The target is a response regulator from Pseudomonadota.

Target sequence: MMLKFLIVEDDEDKLSTLITFINSEFSDASVDTARSFSSGLKAVISGRSLYSLMLLDMSMPNYDASMSEPGGGKPEGYAGSDLLAQMKLRKINIPTIVVTMFDKHGDEPNRLSLKQLEMKLTEQFSPIFRGLTYYSLSESGWRNSLKNQIMEEIAHNG

Starting minibinder sequence: MDNFNPEERAEAERVAAIISGMDPNSAFRYVHDYITALFEAGDDTPFEDDDALDRAFLYLVDKIEQ

Backbone model:
């Protein structure tokens, strides 16, 4: 059975890096992408029985870029938790790992506030929410952490 | 495609008409809030089941994106 992953991520550089990471580490898996809350929600609804895993950013615009609005709307800092809430409401149980950038939710990430985010997501969205990985372009330590989290999820065979 | 019974189709088209005059972000929020409320209401909606609600959501969002 071929694994299928969904990446919900607005930032083009981060998305490209995550796609490359998945293709490198999980070469038998296919990857779909969504760059907004709207396209992400459409994807989890349409693929609720197809996706083995979702990688989710917390911030994204409400809809994709178009000729009438090239920026796709402004990113909203809690759109990822809104997506998880919609999945919970619909009983869509795609295992989800949140992948967040070190400085994305403020100028100075506080380890305590990031831990508090993880605790909140666990409290609100388990068992859909499976973990949080901190992402950085300047170092690759997140790769081993994310790989191990993904391996754990596909071993459970959700 | 849009596999709705007549009541469901009439309701989906009614909402499509409402959002047709809105900017895309306002239309999306309207549809999102509308569908969320129906999920929260449970069995007392124009749509037969949760699958019909999701088909309505997908239909309406597609209208926004056109």
């Amino acid at each position: 059975m071929m694994l299928k992953f969904l990446i919900v991520e607005d930032d083009e550089d981060k998305l490209s890096t995550l796609i490359t990471f998945i293709n490198s580490e999980f070469s038998d898996a296919s990857v779909d992408t969504a760059r907004s809350f709207s396209s992400g929600l459409k994807a989890v609804i349409s693929g609720r029985s197809l996706y083995s895993l979702m990688l989710l950013d917390m911030s994204m615009p409400n809809y994709d870029a178009s000729m009438s609005e090239p920026g796709g709307g402004k990113p909203e800092g809690y759109a990822g938790s809104d997506l998880l809430a919609q999945m919970k409401l619909r009983k869509i149980n795609i295992p989800t790992i949140v992948v967040t950038m070190f400085d994305k939710h403020g100028d100075e990430p506080n380890r305590l506030s990031l831990k508090q985010l993880e605790m909140k997501l666990t409290e609100q969205f388990s068992p859909i929410f499976r973990g949080l990985t901190y992402y950085s372009l300047s170092e690759s330590g997140w790769r081993n952490s994310l790989k191990n989290q993904i391996m754990e999820e596909i071993a459970h065979n959700g | 495609m849009d596999n709705f019974n007549p009541e469901e189709r009439a309701e989906a088209e009614r909402v499509a008409a409402i959002i047709s005059g809105m900017d895309p972000n306002s239309a999306f929020r309207y549809v999102h809030d509308y569908i969320t409320a129906l999920f929260e209401a449970g069995d007392d909606t124009p749509f037969e089941d949760d699958d019909a609600l999701d088909r309505a959501f997908l239909y309406l969002v597609d209208k926004i994106e056109q």

All structures and binding outcomes here are computed predictions, not measurements.

## Round 1: Asp23Ser and Phe39Leu

How does the starting binder fare with Asp23Ser in a loop and Phe39Leu in helix 2?

It ranks higher and becomes the template, the design on which further replacements are made. Position 23 has no stable contact with the target before or after, while Leu39 rests against the target's Leu89 and Arg90, as the phenylalanine does. Elsewhere, the binder's Glu40 meets target Leu89 and its Ile64 meets target Tyr63, though its His32 loses a hydrogen bond to target Gln86. Neither replacement can be credited alone.

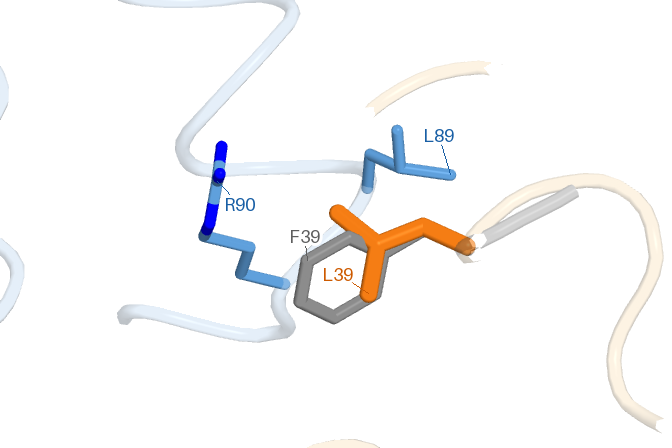
Phe39Leu, with the old side chain in gray, the new one in orange, and target Leu89 and Arg90 in blue. Each close-up shows one of several predicted models, with close polar atoms joined by dashes; some don't hold up in repeat predictions, and the text doesn't count them.

## Round 2: Phe57Ala

What follows from Phe57Ala in the binder's helix 3?

The predicted effect is strongly negative, and the template stays. The phenylalanine ring lies against the target's Leu41 and Ile45, whereas the alanine variant cannot be reliably placed on the target. A methyl group is probably too small to cover this hydrophobic patch.

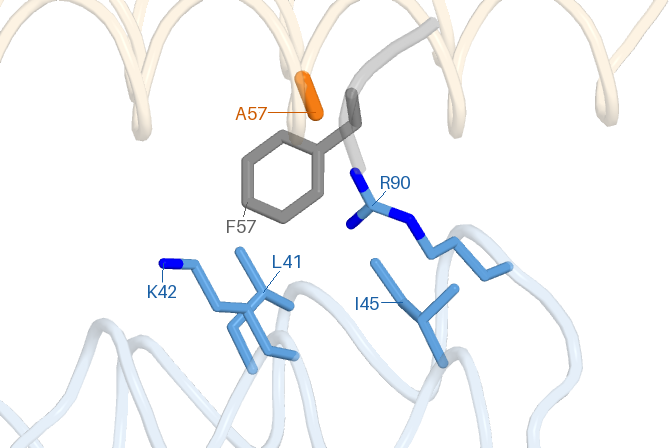
Phe57Ala beside target Leu41, Lys42, Ile45 and Arg90.

## Round 3: Glu40Gln

Does Glu40Gln, which removes a charge from the binder's helix 2, change the ranking?

The ranking hardly moves, so Glu40 is kept. Either side chain leans on the target's Leu89, a contact that seems not to need a negative charge. The hydrogen bond from binder His32 to target Gln86 returns, without evident benefit.

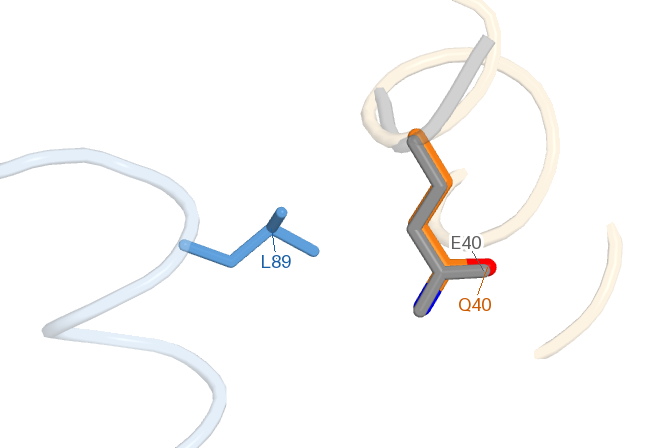
Glu40Gln next to target Leu89.

## Round 4: Thr36Gln and Leu58Ser

What happens when the binder takes Thr36Gln in helix 2 together with Leu58Ser in helix 3?

The pair ranks far lower than the template and is dropped. Gln36 preserves the threonine's hydrogen bond to target Gln86, but Ser58 gives up the leucine's hold on target Lys42 and Ile45. Binder Glu40 also leaves target Leu89, while binder His32 regains its hydrogen bond to target Gln86. Lost nonpolar contact at position 58 is a plausible cause, although the replacements are not tested separately.

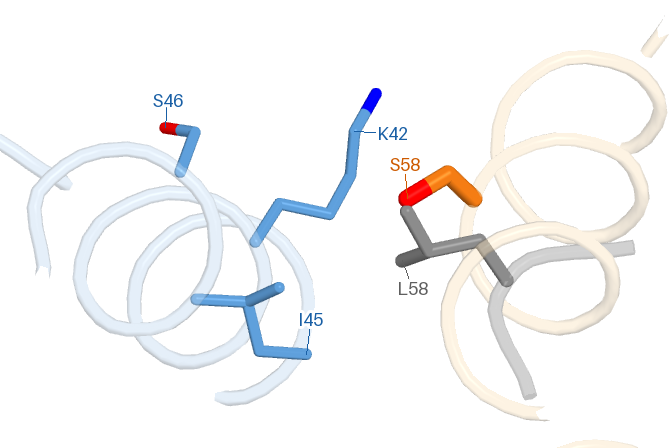
Leu58Ser with target Lys42, Ile45 and Ser46.

## Round 5: Thr36Ile

How does the binder respond to Thr36Ile alone in helix 2?

The predicted effect is large and negative, so threonine remains. Isoleucine sits against the target's Gln86 and Leu89 but lacks the hydroxyl that hydrogen-bonds to Gln86, and binder Glu40 loses touch with target Leu89. Since both side chains branch at the beta carbon, the comparison suggests that the polar group matters, though the added bulk may also count.

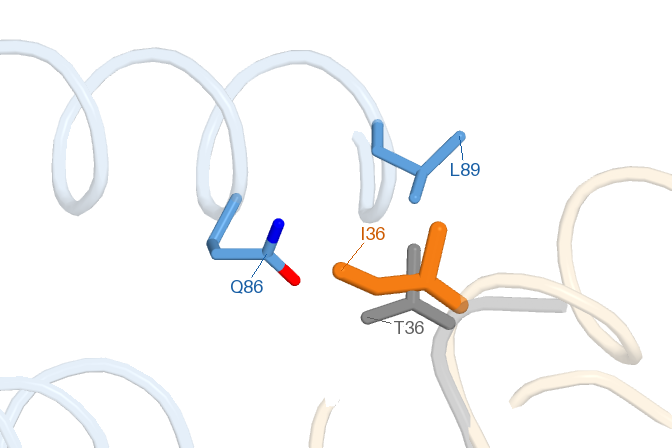
Thr36Ile near target Gln86 and Leu89.

## Round 6: Thr36Leu and Leu58Tyr

Where does a binder with Thr36Leu in helix 2 and Leu58Tyr in helix 3 rank?

It ranks much lower, and neither replacement is kept. Leu36 trades the hydrogen bond to target Gln86 for packing against target Ala85, Gln86 and Leu89. Tyr58 still reaches target Lys42 but no longer Ile45.

The changes spread across the interface. The binder's Phe28, Arg29 and His32 pick up the target's Asn62, Tyr78 and Asp82, respectively. Meanwhile binder His32 parts from target Phe37, binder Phe57 parts from target Ile45, and binder Asp54 loses its salt bridge to target Arg48. The new contacts apparently do not make up for the old ones.

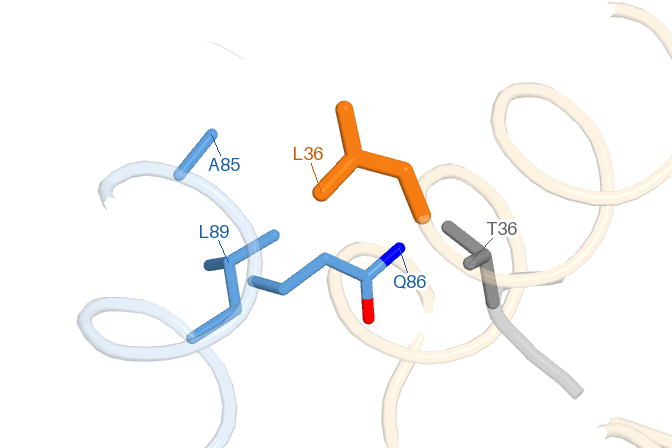
Thr36Leu alongside target Ala85, Gln86 and Leu89.

## Round 7: Phe28Ala and Phe57Asn

What is the effect of combining Phe28Ala in the binder's helix 2 with Phe57Asn in helix 3?

The predicted effect is sharply negative, leaving the template as it is. In the template, Phe28 covers target Phe37 and Ser38, and Phe57 covers target Leu41 and Ile45. Without these rings, no trustworthy arrangement of the complex emerges. This agrees with round 2 on a likely need for hydrophobic bulk at position 57, but leaves the share of Phe28 unknown.

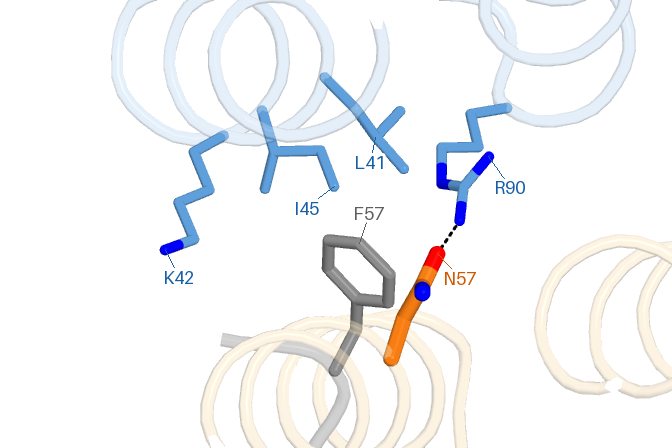
Phe57Asn among target Leu41, Lys42, Ile45 and Arg90.

## Round 8: Asp54Trp

How does Asp54Trp, in the binder's helix 3, compare with the template?

It ranks far lower and is set aside. The aspartate nestles against target Ile45 and forms salt bridges with target Arg48 and Arg90. With tryptophan, the binder's position on the target becomes uncertain. The large indole may not fit between these residues, and it cannot form salt bridges.

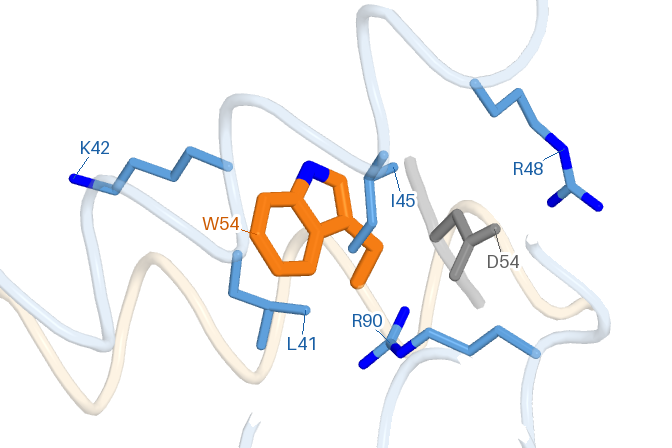
Asp54Trp with target Leu41, Lys42, Ile45, Arg48 and Arg90.

## Round 9: Asp54Asn

What does Asp54Asn do at the same binder position?

The predicted effect is neutral, and the template keeps its aspartate. Asparagine stays against target Ile45 and exchanges the salt bridges for a hydrogen bond to target Arg90. Read with round 8, this suggests that compact size and polarity matter more here than the charge itself.

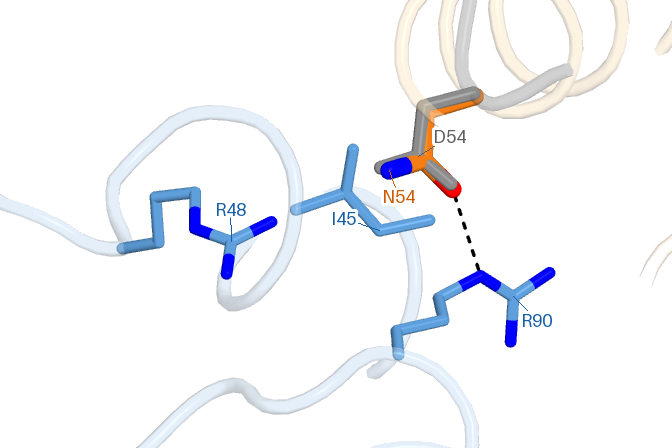
Asp54Asn beside target Ile45, Arg48 and Arg90.

## Round 10: Val61Leu

Does Val61Leu, in the binder's helix 3, make a difference?

The variant ranks about level with the template and is not adopted. Valine and leucine both lie along the target's Lys42, whose long hydrocarbon stem offers a nonpolar surface. The extra carbon finds no new partner.

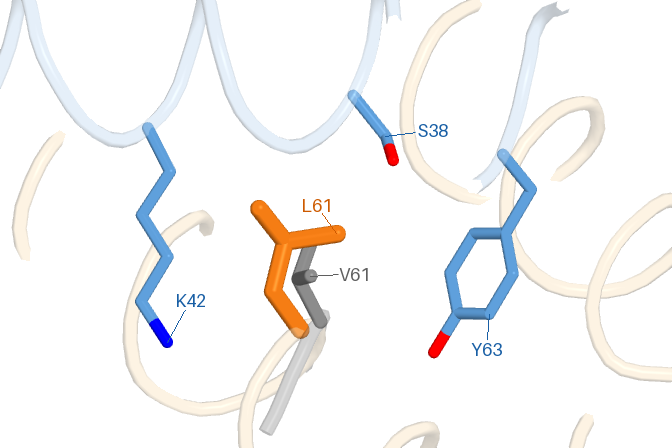
Val61Leu near target Ser38, Lys42 and Tyr63.

## Round 11: His32Gln

What comes of His32Gln in the binder's helix 2?

The design ranks lower, so His32 stays. Histidine fits against the target's Phe37 and Gln86, while glutamine retains only Phe37. An added contact between binder Asn25 and target Tyr63 does not offset the change. The flat imidazole ring may span this site better than a flexible amide side chain.

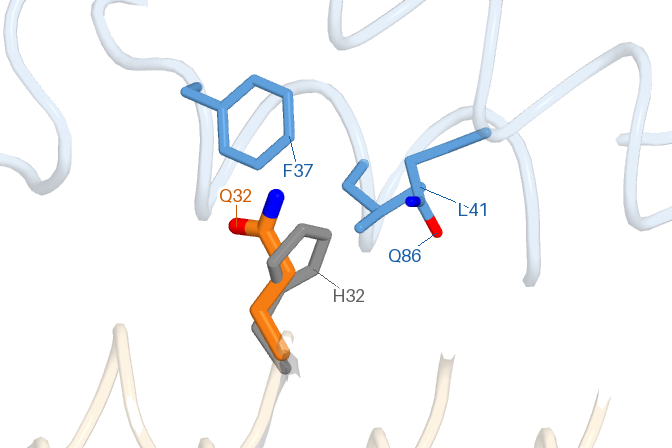
His32Gln with target Phe37, Leu41 and Gln86.

## Round 12: His32Trp and Ile64Tyr

How do His32Trp in helix 2 and Ile64Tyr in helix 3 affect the binder together?

Their predicted effect is strongly negative, and both are discarded. Trp32 keeps target Phe37 and Gln86 and extends to Asp82. Tyr64 hydrogen-bonds to target Ser38 in place of the isoleucine's contact with target Tyr63, and binder Leu58 comes away from target Ile45. The larger rings may disturb the fit of the helices, but either replacement could be responsible.

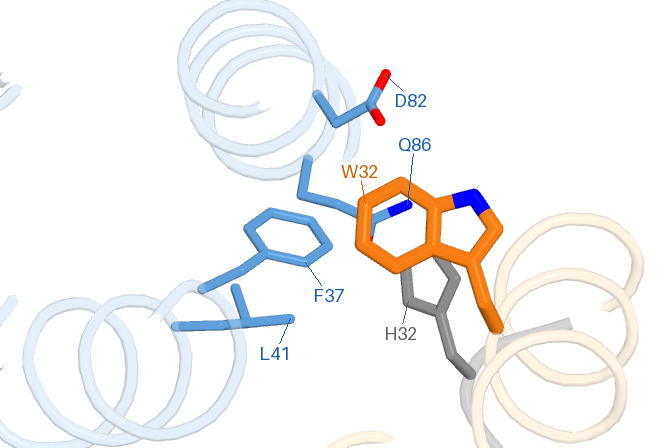
His32Trp among target Phe37, Leu41, Asp82 and Gln86.

## Round 13: Glu65Asp

What happens when Glu65Asp shortens a side chain near the end of the binder's helix 3?

The predicted effect is positive, and this design becomes the template. Asp65 keeps the salt bridge to target Lys42 and adds a hydrogen bond to target Tyr63. In addition, binder His32 recovers its hydrogen bond to target Gln86, and binder Phe57 now reaches target Lys42. The shorter side chain seems to hold the carboxylate where it can serve the lysine and the tyrosine at once.

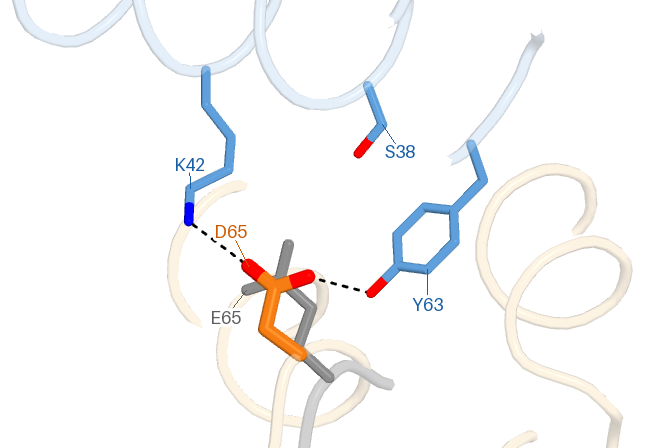
Glu65Asp beside target Ser38, Lys42 and Tyr63.

## Round 14: Glu40Lys

How does a charge reversal, Glu40Lys, play out in the binder's helix 2?

The ranking is essentially unchanged, and the template stands. Lysine rests on target Leu89 as glutamate does, and binder Pro24 gains a contact with target Glu69. Together with round 3, this suggests that the side chain's carbon stem makes the contact, whatever the charge at its tip.

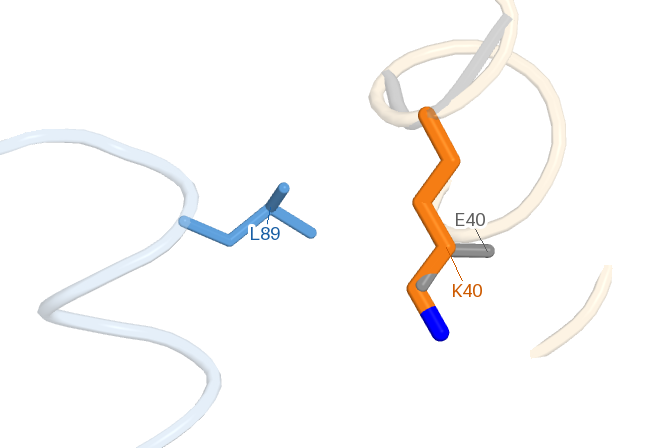
Glu40Lys next to target Leu89.

## Round 15: Arg29Met and Asp65Tyr

Where do Arg29Met in helix 2 and Asp65Tyr in helix 3 leave the binder?

It ranks much lower, and the pair is not carried forward. Met29 loses the arginine's hydrogen bond to target Asn62 and only grazes target Tyr63. Tyr65 merely brushes target Ser38, giving up the salt bridge to target Lys42 and the hydrogen bond to target Tyr63. Also gone are binder Pro24's contact with target Tyr63, binder Phe57's with target Lys42, and binder His32's hydrogen bond to target Gln86. The missing polar interactions probably explain the drop, though it cannot be divided between the replacements.

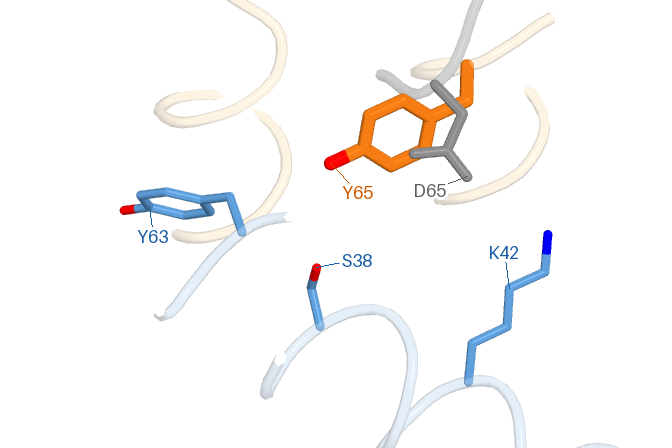
Asp65Tyr with target Ser38, Lys42 and Tyr63.

## Round 16: Ser23Tyr

What results from Ser23Tyr, in the loop before the binder's helix 2?

The predicted effect is negligible, so serine stays. Serine has no lasting contact with the target, and tyrosine only skims target Glu69, while binder Asp65 adds a backbone hydrogen bond with target Tyr63. This position appears too peripheral for the ring to contribute much.

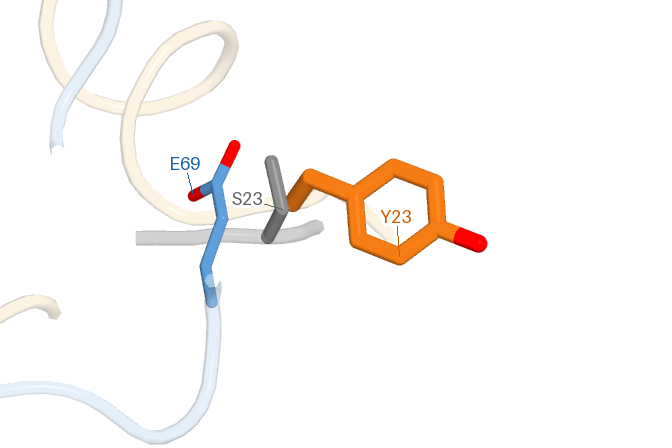
Ser23Tyr near target Glu69.

## The resulting design

The best design overall is the template from round 13. It carries Asp23Ser, Phe39Leu and Glu65Asp, ranks far higher than the start, and has a confidently predicted interface.

Final sequence: MDNFNPEERAEAERVAAIISGMSPNSAFRYVHDYITALLEAGDDTPFEDDDALDRAFLYLVDKIDQ

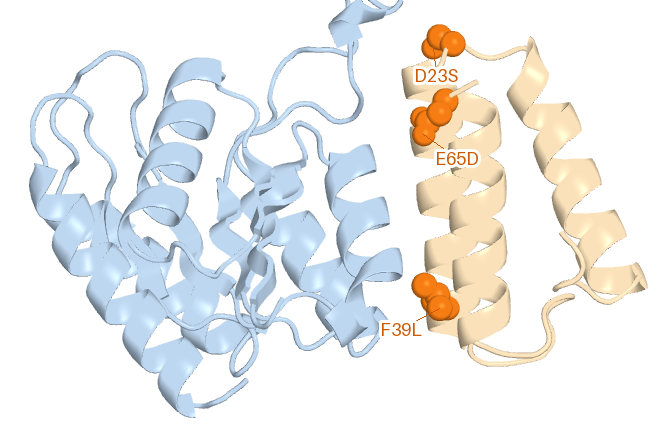
The whole final complex, with the target in pale blue, the binder in pale orange, and side chains that differ from the start as orange spheres.

## What this target wants

On the binder's helix 3, the predictions favor hydrophobic cover for the target's Leu41, Ile45 and the stem of Lys42. Phe57 has the clearest support, Leu58 is implicated only through paired replacements, and position 61 accepts valine or leucine. Compact polar residues are favored on either side: aspartate or asparagine at 54, facing target Arg90, and aspartate at 65, joining target Lys42 and Tyr63.

On helix 2, the predictions favor histidine at 32, against target Phe37 and Gln86, and threonine at 36, hydrogen-bonded to that same glutamine. The binder's Phe28, Arg29 and Leu39, along with Ile64 on helix 3, also make contacts that look worth keeping, though none is tested alone. Binder positions 23 and 40 appear tolerant.

The predictions argue against shrinking binder Phe57, putting a bulky ring at 54, or making 36 purely hydrophobic. A larger side chain that reaches new target residues is no gain in itself, and in these models it fares poorly when established contacts are lost along the way.